Target, a C2 domain-containing protein from Bdelloidea: MSKEHGTLKVTIVEGRHLKDEDIVGKNDAYVEVYLDKDYKQRTKTIRNSNNPKWDEKFTFNLKRDHDDLHLHVYDDDTVGKDSIGSAKIDLRKHDFTKGAYDEWVKLPALLGLRSKGEIHVIIDHHT

Starting minibinder, 65 residues: NKEKEKKKEKELLEQYEQNMKNLYAALQQLQQSGAPAEDIQINQTNIQRIYEFYMEDKQKEQAQQ

The binder laid two helices against the target's strands and an adjoining loop. Helix 1 met the loop around target Asp38, Tyr39 and Lys40, while helix 2 crossed the strand running from target Glu56 to Thr59. All structures and effects on binding described here were computed, not measured.

## Variant 1: Q15Y

Q15Y was predicted to weaken binding. Binder Gln15, on helix 1, had only grazed target Glu32, Lys40 and Lys81. A rigid ring may have suited these charged neighbours less than a flexible amide, but the variant had no reliable pose to confirm it.

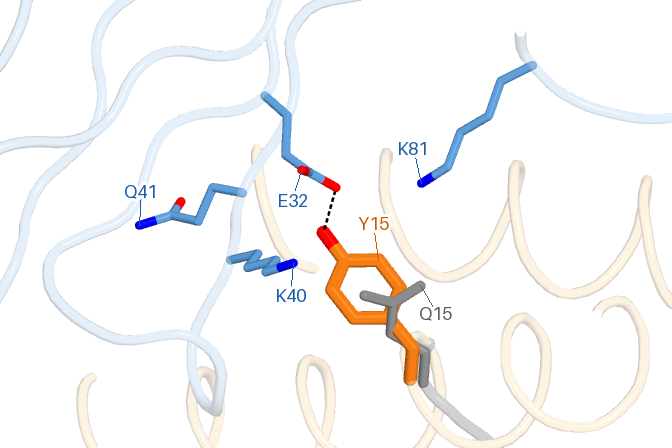
Q15Y near target Glu32, Lys40 and Lys81, with the old side chain gray, the new one orange and target residues blue. In every panel, a dashed line is a polar contact in that particular model; only those that persist from model to model count as bonds in the text.

## Variant 2: N46V

With N46V, binding was expected to be poorer. Binder Asn46, on helix 2, had hydrogen-bonded to target Gln41 and the Lys57 backbone while resting on Phe58. Valine's side chain cannot make those bonds, which may explain why the binder could no longer be placed with confidence.

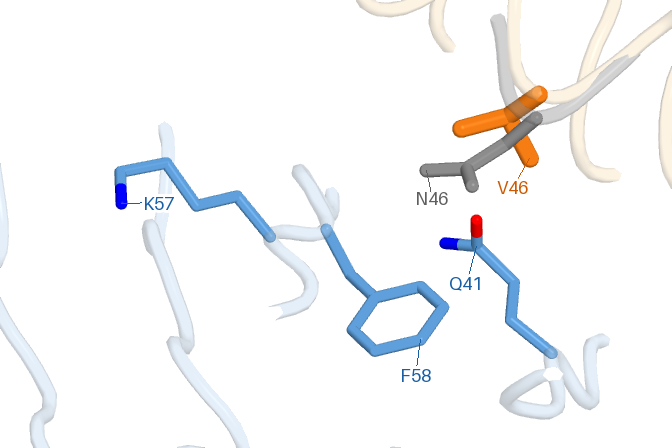
N46V laid onto the earlier pose, with target Gln41, Lys57 and Phe58.

## Variant 3: N22V/R49L

Per the model, N22V/R49L moved binding downward from the current lead. Binder Asn22 had bonded to the target's Asp38 backbone and touched Tyr39, while binder Arg49 had formed a salt bridge with target Glu56. Both replacements removed polar groups, and either could have caused the uncertain docking that followed.

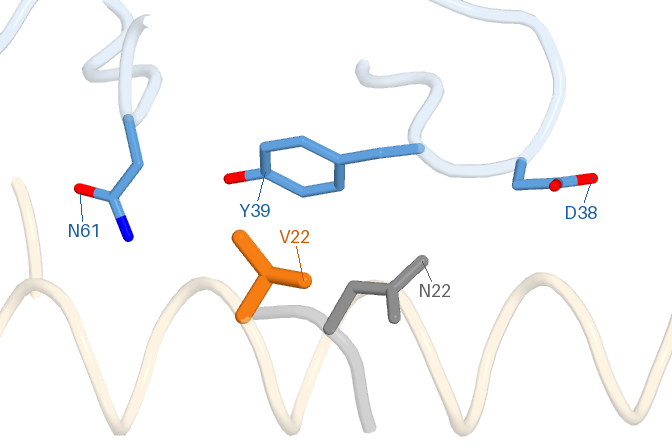
N22V beside target Asp38, Tyr39 and Asn61.

## Variant 4: D39Y/N46D

The prediction for D39Y/N46D was weaker binding. Binder Asp39 had paired with target Lys9 and leaned on Thr59. Tyrosine removed that charge, while aspartate at binder position 46 removed a hydrogen-bond donor facing the target strand. No dependable pose emerged, and the two effects could not be separated.

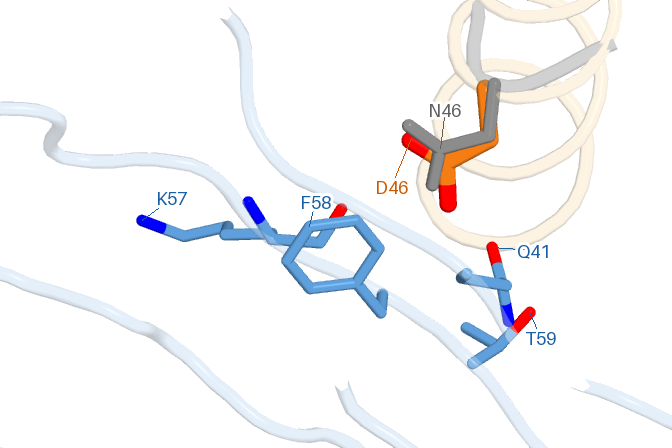
N46D laid onto the earlier pose, with target Gln41, Lys57, Phe58 and Thr59.

## Variant 5: F53Q

With F53Q, binding was expected to be comparable. Binder Phe53 had lain against target Arg42 and Lys44, whereas glutamine touched target Thr45 and bonded to its backbone. The pose shifted: binder Ala25 and Gln29 gained packing on target Tyr39, but binder Asn19 and Asn22 lost their bonds to the loop backbone. Gains and losses apparently cancelled, and the replacement was not kept.

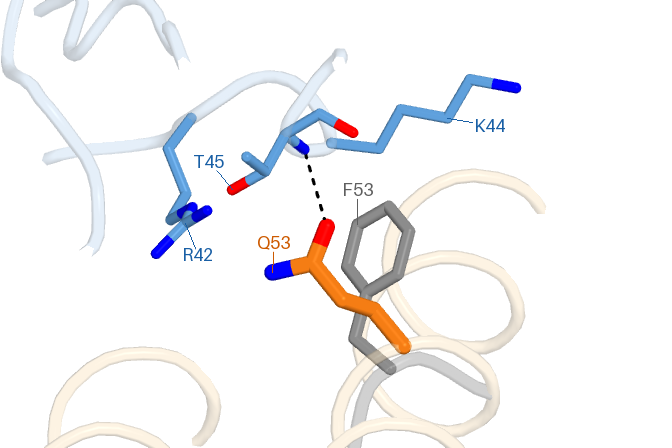
F53Q with the old binder laid onto the new pose, near target Arg42, Lys44 and Thr45.

## Variant 6: N19Y

Modelled binding fell after N19Y. Binder Asn19, on helix 1, had sat against target Lys40 and bonded to its backbone. Tyrosine was probably too long to reproduce that close contact, though the variant's placement was uncertain.

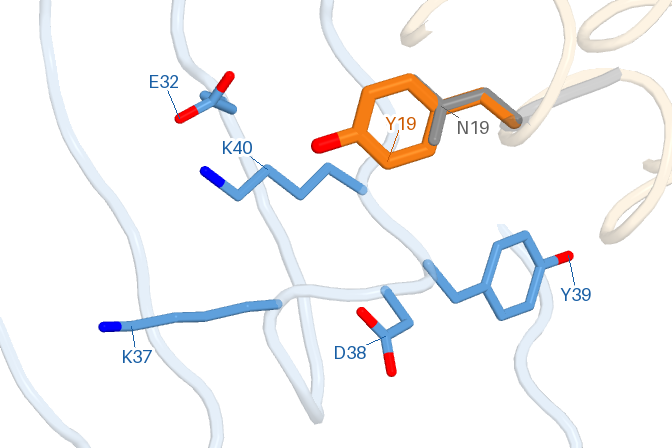
N19Y laid onto the earlier pose, near target Asp38, Tyr39 and Lys40.

## Variant 7: Y16D/N46Y

Y16D/N46Y was predicted to weaken binding. Binder Tyr16 had merely brushed target Arg42, whereas binder Asn46 had bonded to both target Gln41 and Lys57. A bulky ring replacing that amide seemed the likelier cause, but the pose was unresolved and Y16D may have contributed.

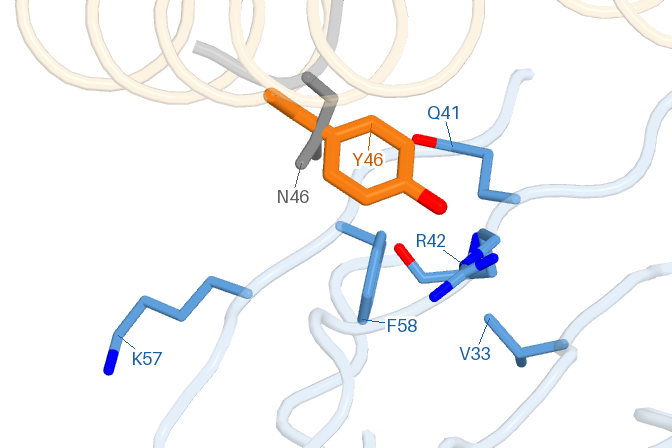
N46Y laid onto the earlier pose, among target Gln41, Arg42, Lys57 and Phe58.

## Variant 8: K8R/N19D

With K8R/N19D, poorer binding was expected. Binder Lys8 had no stable target contact, and arginine preserved its charge. Suspicion therefore fell on N19D, which kept the size of the side chain facing the target's Lys40 backbone but traded its donor for a negative charge. No trustworthy pose was available to check this.

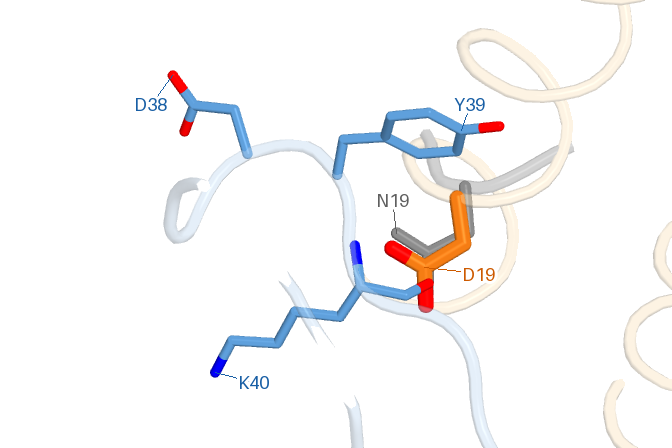
N19D laid onto the earlier pose, with target Asp38, Tyr39 and Lys40.

## Variant 9: L30G/N46F

Per the model, L30G/N46F lowered binding. Binder Leu30 had lightly touched target Thr7 and Thr59, and glycine may have loosened helix 1 there. Phenylalanine at binder position 46 could not supply the amide's hydrogen bonds, echoing N46V. The binder found no settled position, and the starting design remained the current lead.

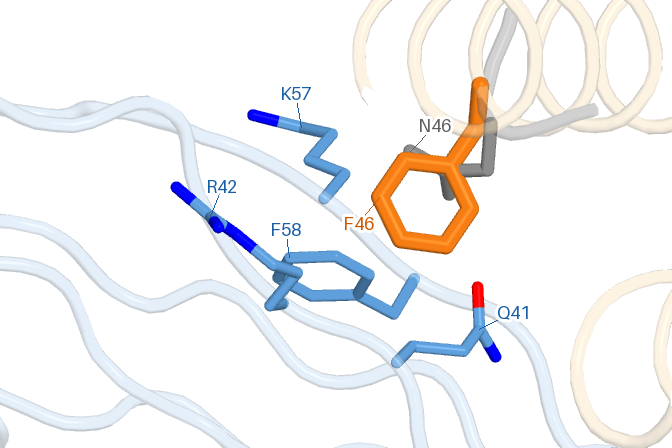
N46F laid onto the earlier pose, with target Gln41, Arg42, Lys57 and Phe58.

## Variant 10: E61I

E61I was predicted to strengthen binding greatly, and it became the current lead. Binder Glu61, late in helix 2, had made no lasting contact, and isoleucine just reached target Val79. Neighbouring binder Lys60 gained a salt bridge with target Asp76 and a bond to the Asp77 backbone, while binder Gln15 bonded to the target's Lys37 backbone. Removing a negative charge plausibly let the helix settle against the acidic stretch around target Asp76.

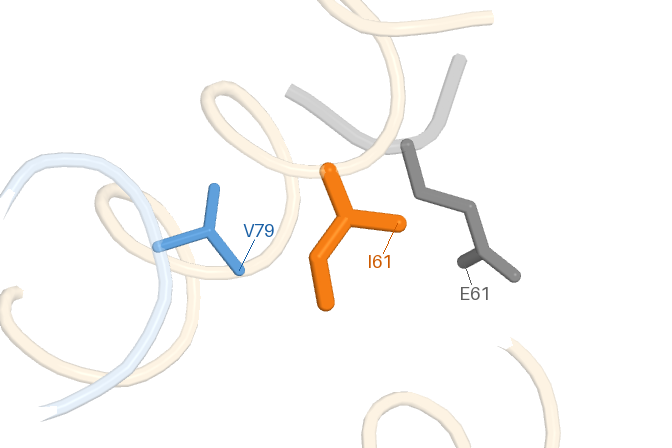
E61I beside target Val79.

## Variant 11: E38W/D39S

With E38W/D39S, predicted binding was comparable to the current lead's. Both binder acids had formed salt bridges with target Lys9. Tryptophan instead spread over target Thr7, Lys9, Thr59 and His126, and the serine's backbone bonded to Thr59. The new packing may have offset the lost charge pairs, including binder Lys60 with target Asp76. Neither replacement was carried forward.

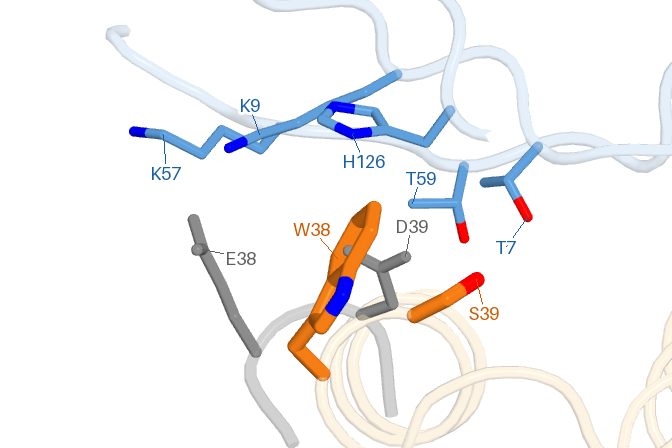
E38W/D39S with target Thr7, Lys9, Thr59 and His126.

## Variant 12: L23G

Modelled binding moved upward after L23G, which joined E61I in the current lead. Binder Leu23, on helix 1, had pressed against target Tyr39, which glycine scarcely reached. Binder Ile61 now packed against target Val79, although other contacts went, including binder Tyr16's bond to target Arg42. Less bulk may have let the helices reseat, but the contacts did not clearly explain the gain.

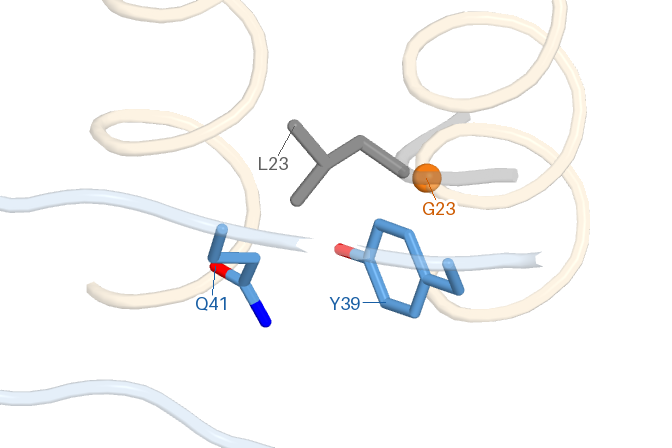
L23G beside target Tyr39 and Gln41.

## Variant 13: L30F/N46D

L30F/N46D was predicted to weaken binding sharply. Phenylalanine added bulk where binder Leu30 had skimmed target Thr7, Thr59 and Asn61, and aspartate again removed the donor at binder position 46. The loss of a credible pose matched every earlier replacement of Asn46, though L30F could have shared the blame.

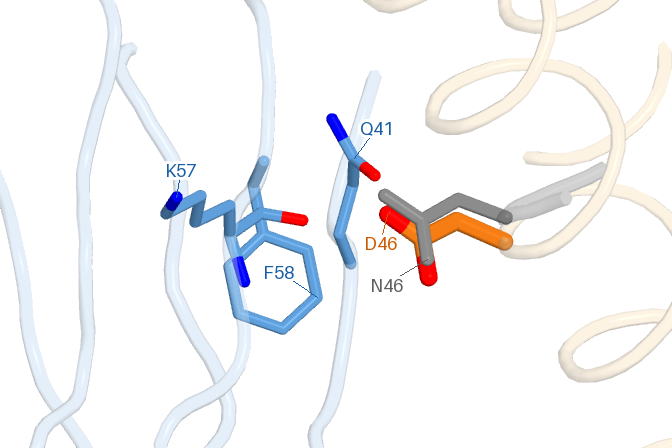
N46D with target Gln41, Lys57 and Phe58.

## Variant 14: N43V

With N43V, binding was expected to be far poorer. Binder Asn43, on helix 2, had only marginal contact with target Tyr39 and Thr59. Valine packed against Thr59, but binder Asp39 lost its contact there, binder Asn46 lost its bond to target Gln41, and binder Ile61 lost its packing on target Val79. A branched, nonpolar side chain may have seated the helix badly, although the drop was larger than these changes suggested.

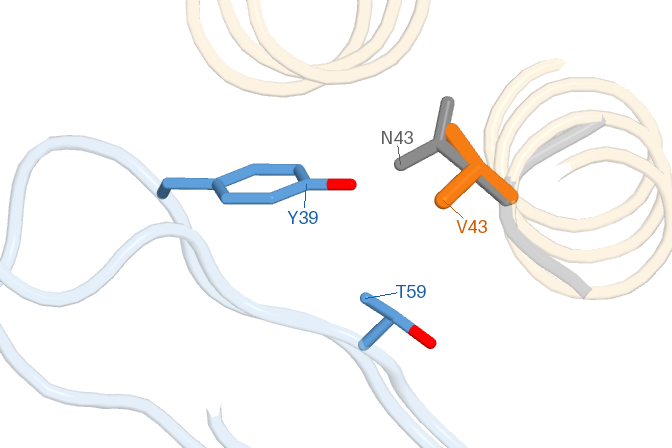
N43V beside target Tyr39 and Thr59.

## Variant 15: Q18K/R49Q

Per the model, Q18K/R49Q raised binding, and both replacements entered the current lead. Binder Lys18 kept glutamine's packing on target Asp38 and added a salt bridge. Binder Arg49 had paired with target Glu56 but sat near the like charge of Lys44. Glutamine hydrogen-bonded to target Glu56 and the Arg42 backbone, and rested on Lys44. Better charge matching at either position could have explained the gain.

Binder Asn43 and Asn46 also gained bonds to target Thr59. Asn46 lost its bond to target Gln41, as in N43V, so that bond appeared dispensable.

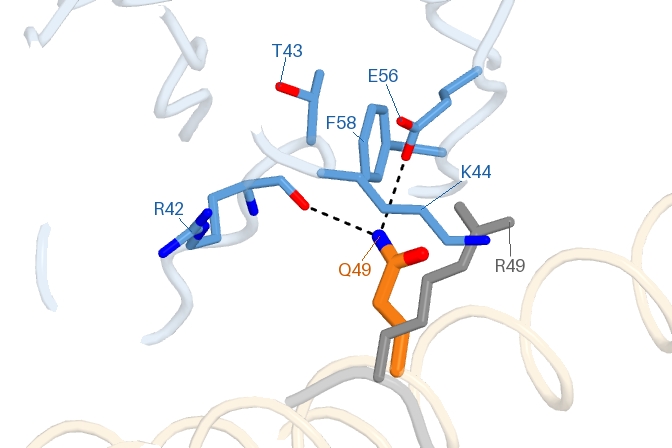
R49Q among target Arg42, Lys44 and Glu56.

## Variant 16: E5L/L13K

E5L/L13K was predicted to strengthen binding, and both replacements were kept. Neither helix 1 position held a steady target contact before or after. Binder Lys60 regained its salt bridge with target Asp76, while losses included binder Glu38's bridge to target Lys9 and binder Gln49's bond to target Arg42. These contacts left the improvement unexplained.

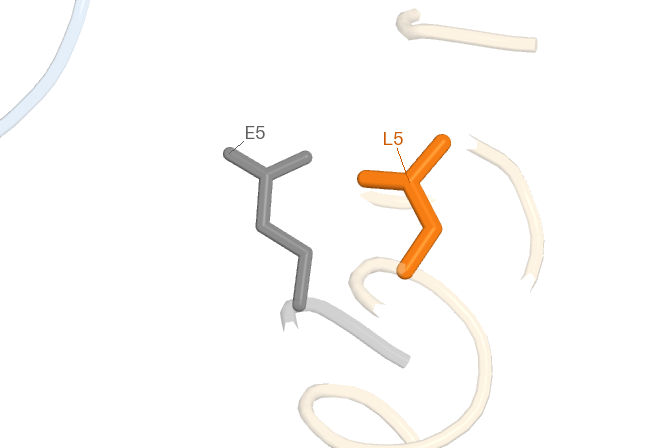
E5L with the old binder laid onto the new pose and no target residue close enough to draw.

## The resulting design

The best design overall carried E5L/L13K/Q18K/L23G/R49Q/E61I: NKEKLKKKEKELKEQYEKNMKNGYAALQQLQQSGAPAEDIQINQTNIQQIYEFYMEDKQKIQAQQ

It was predicted to bind far better than the start, with a confidently modelled interface.

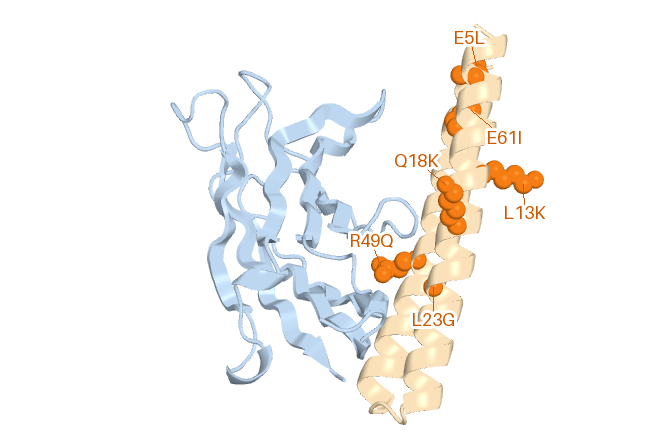
The final complex, with the target pale blue, the binder pale orange and side chains that differ from the start as orange spheres.

## What this target wants

The predictions favored small amides at the centre of the interface. Binder Asn46 bonded to the target backbone at Lys57 and Thr59, Asn43 to Thr59, and Asn19 and Asn22 to the loop backbone at Lys40 and Asp38. Hydrophobic packing surrounded them: binder Ile42 on target Lys57 to Thr59, binder Ile50 on target Tyr39, and binder Phe53 on target Arg42 to Lys44.

At the edges, the favored designs set binder Lys18 and Lys60 opposite target Asp38 and Asp76. They also carried isoleucine rather than an acid at position 61, glycine at 23 and neutral glutamine at 49, although Lys18 and Gln49 were only tested together. Binder position 53 tolerated glutamine, and positions 38 and 39 accepted tryptophan and serine as a pair.

The predictions argued against tyrosine at binder position 15, tyrosine or aspartate at 19, and valine at 43. Most consistently, they disfavored every variant that exchanged Asn46 for a nonpolar, aromatic or acidic side chain.